Target, plasmid stabilization protein: MTIKPVIQRDQAVRDVEHAIDYYLDEGAAQAASDLIDALQAAYRLIGQHPGIGSPRYGYELDIPGLRGRALGHFSYPVLYLERADHIDVLRVLHQRRDLPELLRNLDQD

Starting nanobody, numbered sequentially along the chain: QLQLVESGGGLVQAGGSMRLSCAASRNIKFKEMGWHRQAPGKQRELVAKIEDDSTDYADSVKGRFTISRDNTKNTVYLQMNSLKVEDTAVYYCAARLYVLDRTYWGQGTQVTVSS

Predicted structure:
């Protein structure tokens, strides 16, 4: 079985940093640690099975091939594309706080 | 904001010892922590790094420097013994999180070894 490496775009790295900071600012160090563990597990699974994420995000955002994988109870879908030799993680956004703003901003491009 | 804060630098005579400390501003686990240094006019070079119980040292400091880590405080230390003038540099703390493909850097602390 070939496992594709997972590569985060700069914006996805910033998204994860912001999510970590959110929990740390709330005094929820355990939740921040759990988010990191959930992301590691999700990235491993996506690298093994790139089709596991929902294709609905590609439809909703009009980005062909885009998939999203939720992180259990954290409500942070990992938005990614499968490339020939890697997984391209575009964003890691909170469904309620961040994703609606992304959808609104797509109309401006 | 996740920051690394170095302390312990300064002026020391050749043959002396110094201990550097680096603490994360937030209570979070790091995959790897370590120290790099940059002398005037030279490129930044790895000095020592630690991941779990595994350590790695530059040849120039083996036997003289010891890296250690306190996981419960997210703090890494560099014990520098038998210091030489050649060890004069700005020493930077570096750390990596388990999920991010990014190295976090401290602001640097000056170590000056006088003859």

All structures and binding effects here are computed rather than measured, and may be mistaken.

## Variant 1: Y98N and L100W

Is it true that Y98N and L100W, both in the binder's CDR3, would leave binding unaffected?

Prediction: No, binding would drop. N98 makes hydrogen bonds to target D37 and Q40, where tyrosine only grazed the surface. W100 keeps leucine's contacts with target V13 and V16 and reaches Q8, but binder V99 loses its backbone hydrogen bond to that glutamine. The bulky indole may displace the loop. The starting design remains the current lead.

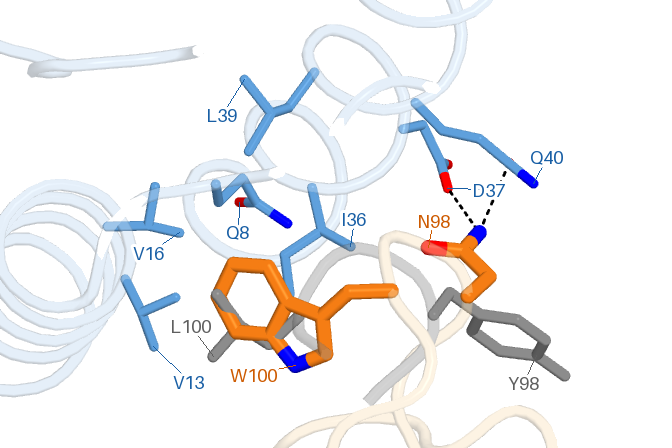
L100W and Y98N, with old side chains in gray, new ones in orange, and target residues including Q8, V13, D37 and Q40 in blue. Each close-up shows one of several predicted models, with close polar atoms joined by dashes; a bond that most other predictions lack is treated as absent in the text.

## Variant 2: F30L and L100F

How would F30L in CDR1, together with L100F, change the binder's engagement with the target?

Prediction: They weaken engagement. Binder F30 has no stable contact in the current lead, while L100 rests against target V13 and V16. The variant cannot be placed reliably, so its contacts offer no explanation.

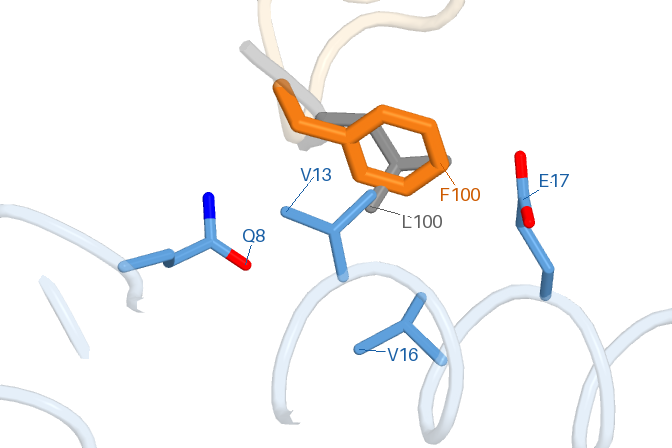
L100F beside target Q8, V13, V16 and E17.

## Variant 3: Y98L and Y104V

What do Y98L and Y104V, both in CDR3, do to affinity?

Prediction: They lower it sharply. Binder Y98 only brushes target I36 and Q40, whereas Y104 lies against target E17 and hydrogen-bonds to it. No dependable binding mode emerges. Valine's side chain cannot make that bond, which may contribute.

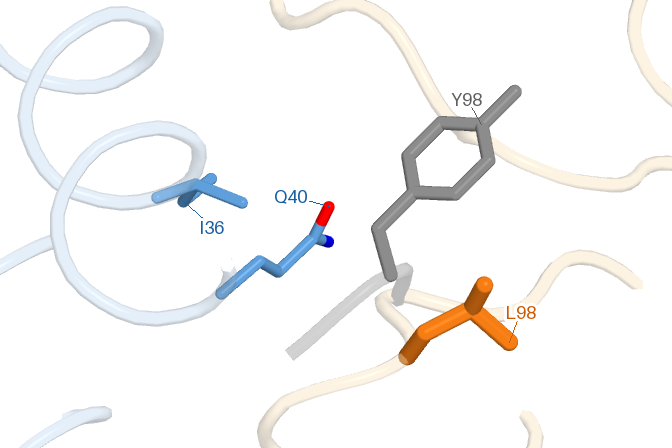
Y98L near target I36 and Q40.

## Variant 4: L100N and R102L

By your best estimate, do L100N and R102L in CDR3 strengthen, weaken or preserve binding?

Prediction: They weaken it greatly, by this estimate. The new arrangement is uncertain, but polar asparagine replaces the leucine covering target V13 and V16, and leucine cannot reproduce binder R102's salt bridge to target E17. Either mismatch could be costly.

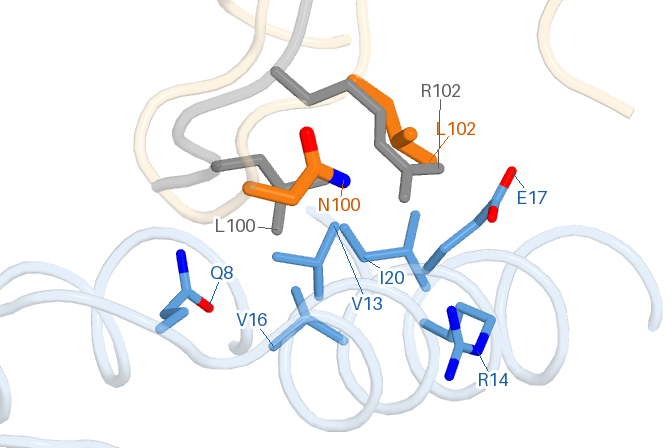
L100N and R102L near target V13, V16 and E17.

## Variant 5: K31Y and L100I

Is it true that K31Y in CDR1, combined with L100I, would leave binding unaffected?

Prediction: No, binding would rise. Y31 lightly touches target E17, where lysine had no steady partner, and I100 keeps leucine's contacts with target V13 and V16.

The binder also shifts: its N27, K29 and F30 gain contacts with target L24, A29 and I20, respectively. Binder R26 leaves target L24 and D25 to pair with D21, and binder R102 trades its salt bridge with target E17 for one with D10. The broader nonpolar contact of CDR1 may explain the gain, though neither mutation can be credited alone. This variant becomes the current lead.

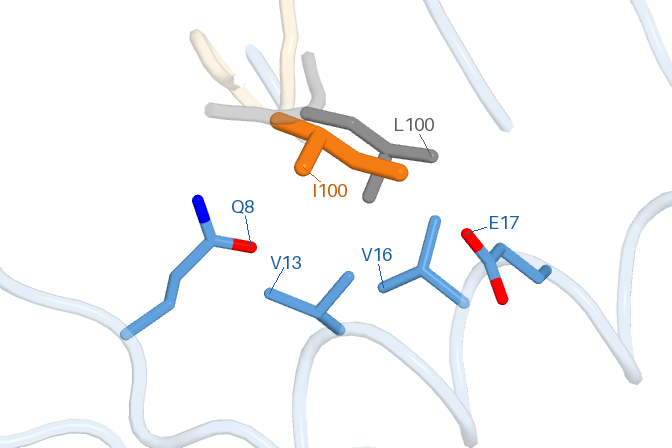
L100I beside target Q8, V13, V16 and E17.

## Variant 6: R102Y and Y104F

How would R102Y and Y104F change engagement?

Prediction: They weaken it severely. Binder R102 pairs with target D10 and hydrogen-bonds to the backbone of Q8, while tyrosine merely grazes D10. F104 contacts target V13 and E17 but lacks the hydroxyl that bonded to E17. Binder L2 gains a backbone hydrogen bond to target E17, yet binder V99 loses its own to target Q8. Aromatic contact seems a poor substitute for this polar network.

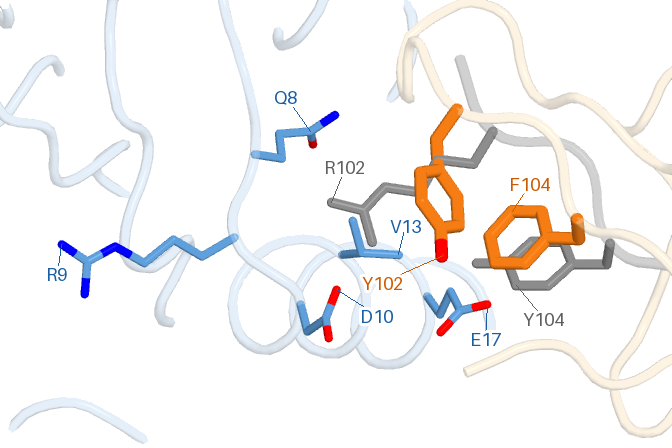
R102Y and Y104F near target Q8, D10, V13 and E17.

## Variant 7: R26Y and V99P

What do R26Y in CDR1 and V99P in CDR3 do to affinity?

Prediction: They lower it substantially. Y26 lies against target E17, replacing arginine's salt bridge to D21. P99 retains valine's backbone hydrogen bond to target Q8 and its contacts with I36 and L39, but no longer meets Q40. The missing charge pair or proline's rigidity could be responsible.

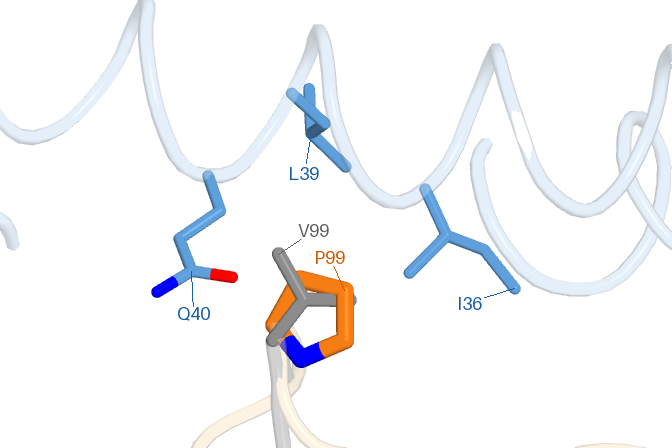
V99P beside target I36, L39 and Q40.

## Variant 8: F30P and Y31N

Would you estimate that F30P and Y31N strengthen, weaken or preserve binding?

Prediction: They weaken it greatly, by this estimate. In the current lead, binder F30 covers a mostly nonpolar patch of target I20, L24, A32, S33 and I36, while Y31 just reaches target E17. The variant finds no convincing placement. Proline probably covers less of the patch and may distort CDR1.

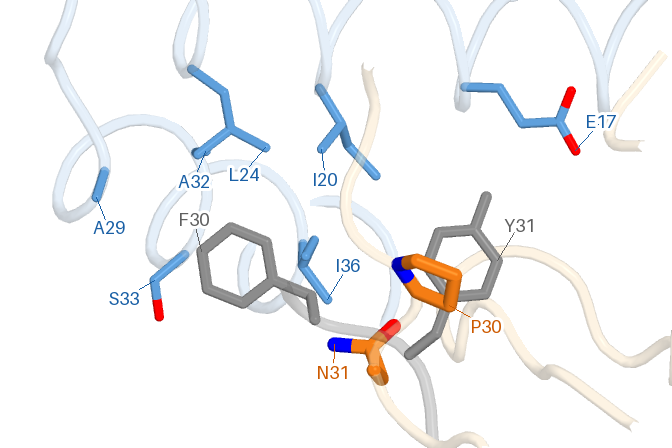
F30P and Y31N, laid onto the current lead's pose, near target E17, I20, L24 and I36.

## Variant 9: F30S and Y98H

Is it true that F30S and Y98H would leave binding unaffected?

Prediction: No, binding would drop steeply. Small, polar serine replaces the ring spanning target I20, L24 and I36, and histidine replaces a tyrosine resting on target Q40. The new contacts are uncertain, but lost hydrophobic burial is a plausible cause.

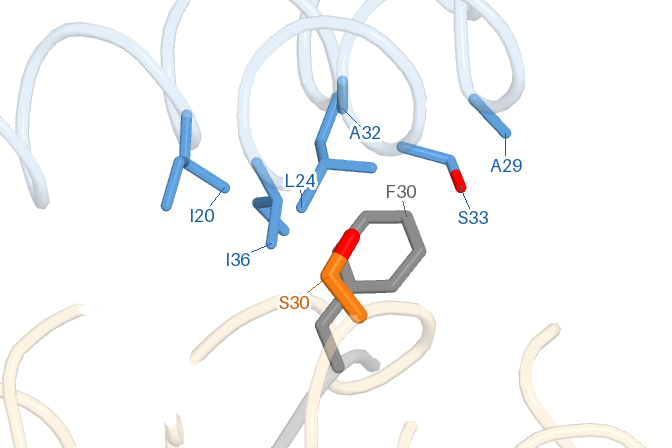
F30S near target I20, L24, A32, S33 and I36.

## Variant 10: F30Y and R102Y

How would F30Y and R102Y change engagement?

Prediction: They weaken it markedly. F30Y adds a hydroxyl to a ring in largely nonpolar surroundings, and R102Y removes the charge that pairs with target D10. No reliable complex emerges. Since R102Y also appears in variant 6, the loss cannot be pinned on the added hydroxyl.

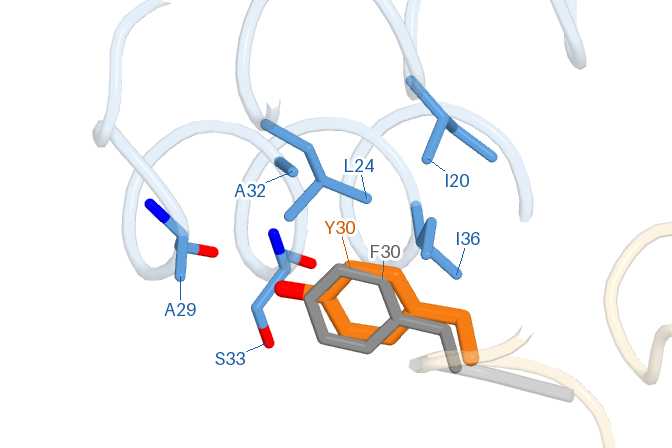
F30Y, laid onto the current lead's pose, near target I20, L24, A32 and I36.

## Variant 11: N27R and Y98D

What do N27R in CDR1 and Y98D in CDR3 do to affinity?

Prediction: They raise it. R27 keeps asparagine's contact with target L24 and adds a salt bridge to D25. Arginine plausibly suits this spot because its long chain can lie along the leucine while its charged tip reaches the acid. D98 makes less contact with target Q40 than tyrosine did, and binder L2 gains a backbone hydrogen bond to target E17. The two mutations' effects are not separated, and both enter the current lead.

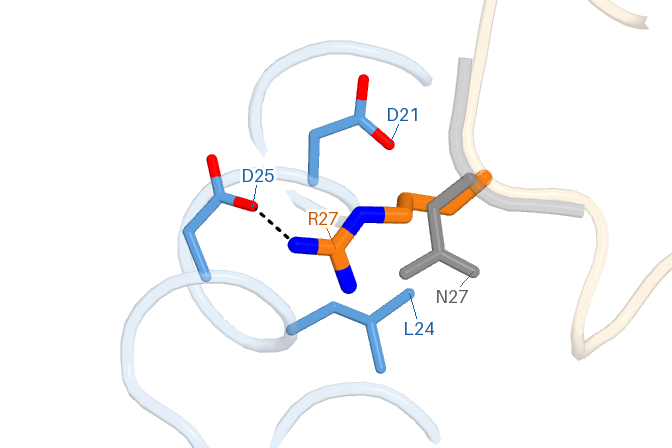
N27R beside target D21, L24 and D25.

## Variant 12: K29D and D52G

Could you estimate whether K29D in CDR1 and D52G in CDR2 strengthen, weaken or preserve binding?

Prediction: They roughly preserve it, by this estimate. Binder position 29 touches target L24 with either charge, and position 52 has no lasting contact before or after. Binder R27 adds a contact with target D21 without evident benefit. Neither mutation is kept from this variant.

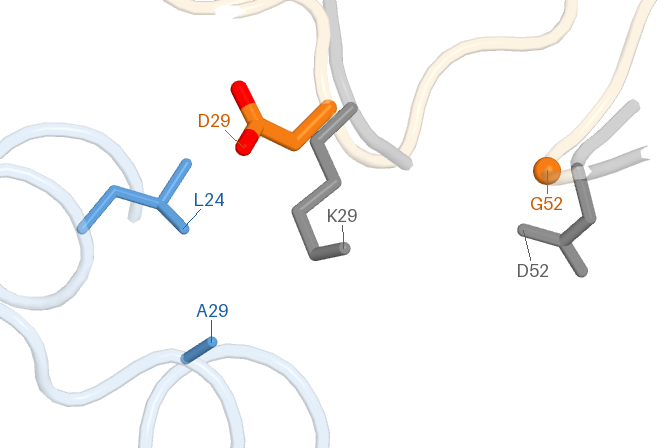
K29D and D52G, shown with target L24 and A29.

## Variant 13: R26N and D52G

Is it true that R26N and D52G would leave binding unaffected?

Prediction: No, binding would rise. Binder position 26 gives up salt bridges to target E17 and D21 for a hydrogen bond and close contact with D21. Binder R27 also settles against that aspartate and bonds to it through the backbone, although F30 loses contact with target I20.

Position 52 still has no steady target contact, so a closer fit around target D21 is a reasonable inference, but an indirect effect of glycine is possible. Both mutations join the current lead.

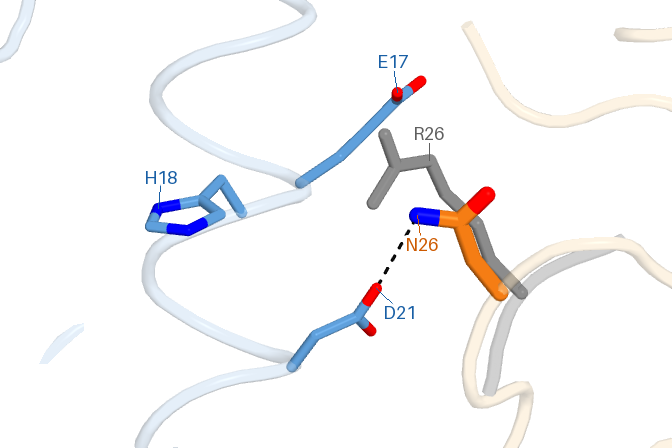
R26N beside target E17, H18 and D21.

## Variant 14: R27N and I100L

How would R27N and I100L change engagement?

Prediction: They leave it essentially unchanged. N27 loses the salt bridge to target D25 but keeps the backbone bond to D21 and the contact with L24. L100, like isoleucine, covers target V13 and V16 and makes a backbone bond to Q8. Binder Q1 loses its hydrogen bond to target D10. Neither that bond nor the salt bridge appears essential here. The current lead stays.

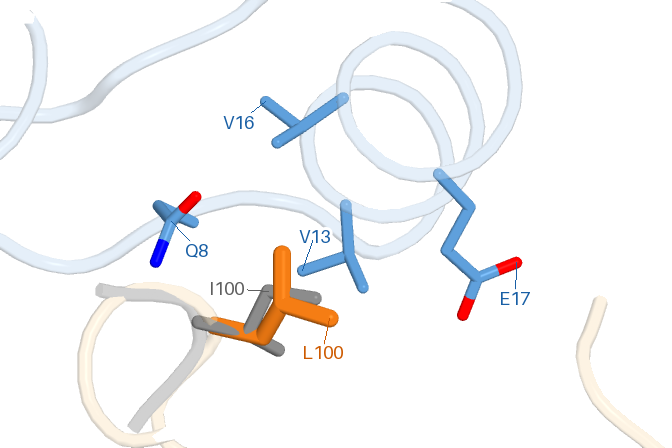
I100L beside target Q8, V13, V16 and E17.

## Variant 15: R27N and F30L

What do R27N and F30L do to affinity?

Prediction: They lower it. N27 now retains only its contact with target L24, losing D21 and D25. L30 reaches target L24, A32 and I36 but, unlike phenylalanine, misses S33. Binder L97 gains contact with target I36, while binder Q1 and I100 lose their hydrogen bonds. Because R27N is tolerated in variant 14, the smaller side chain at 30 is the likelier cause.

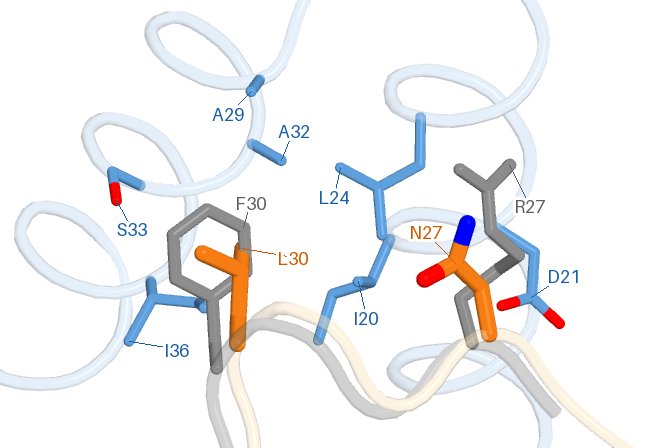
F30L and R27N near target D21, L24, A32, S33 and I36.

## Variant 16: I100Y and R102D

By your best estimate, do I100Y and R102D strengthen, weaken or preserve binding?

Prediction: They weaken it greatly, by this estimate. The variant has no trustworthy placement. Tyrosine may crowd the site on target V13 and V16 that isoleucine occupies, and aspartate could repel target D10, which arginine attracts.

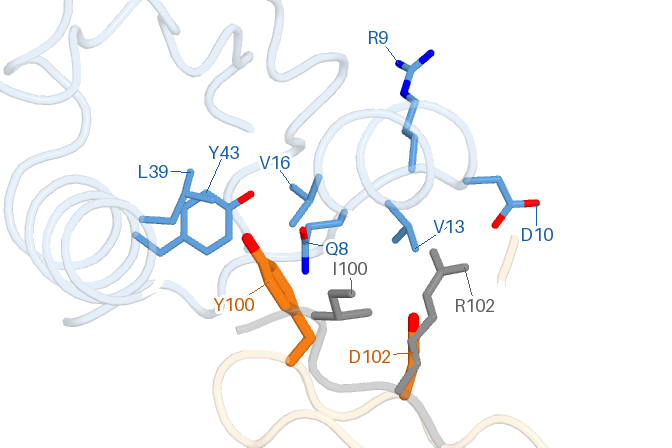
I100Y and R102D, laid onto the current lead's pose, near target Q8, D10, V13 and V16.

## Variant 17: L97F and I100E

Is it true that L97F and I100E in CDR3 would leave binding unaffected?

Prediction: No, binding would drop sharply. Binder L97 only skims target I20 and I36, while I100 sits on target V13 and V16. The new geometry is unresolved, but burying a carboxylate against valines is probably costly, and the larger ring at 97 might also interfere.

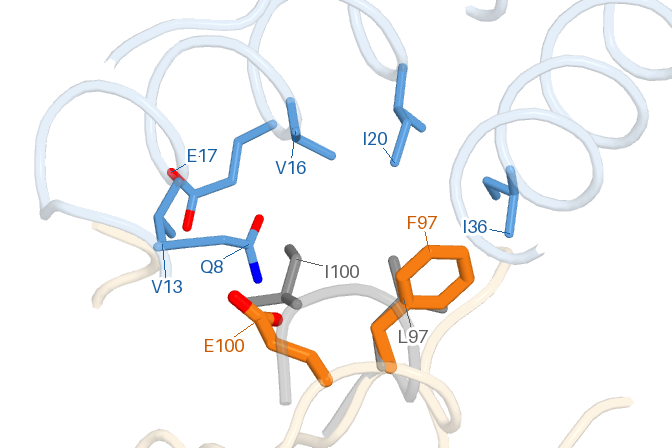
I100E and L97F, laid onto the current lead's pose, near target V13, V16, I20 and I36.

## What the predictions favor

The best design overall is variant 13: QLQLVESGGGLVQAGGSMRLSCAASNRIKFYEMGWHRQAPGKQRELVAKIEGDSTDYADSVKGRFTISRDNTKNTVYLQMNSLKVEDTAVYYCAARLDVIDRTYWGQGTQVTVSS

It carries R26N, N27R, K31Y, D52G, Y98D and L100I. It is predicted to bind far better than the starting nanobody, with a confidently modelled interface.

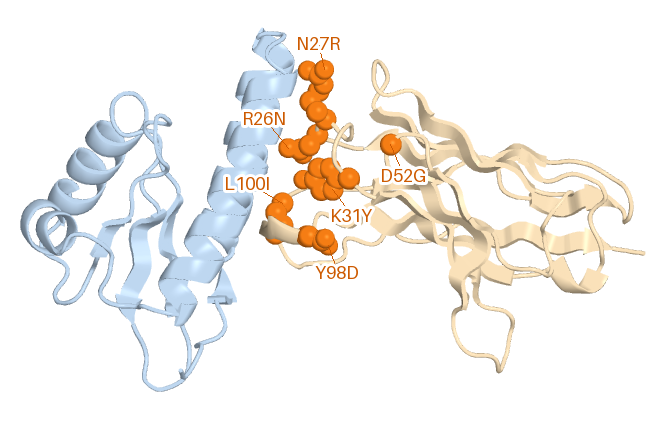
The final complex, with the target in pale blue, the binder in pale orange and side chains that differ from the start as orange spheres.

The predictions favor nonpolar side chains from CDR1 and CDR3 against the target's helices, bordered by polar partners for its acids. Mutations come in pairs, so preferences at single positions are inferences.

Phenylalanine is favored at binder position 30, over target L24, A32, S33 and I36. Valine at 99 meets target I36, L39, Q40 and Y43, and isoleucine or leucine at 100 covers target V13 and V16. Both CDR3 positions make backbone hydrogen bonds to target Q8.

Around this core, the predictions favor binder R102 for target D10 and the Q8 backbone, and Y104 for its hydrogen bond to target E17. Binder N26 and the backbone at 27 engage target D21, with arginine at 27 also reaching target D25. Binder positions 29, 52 and 98 appear more permissive.

The changes to avoid, by these predictions, are smaller or more polar residues at 30, aromatic or polar residues at 100, loss of the positive charge at 102 or the hydroxyl at 104, and possibly proline at 99.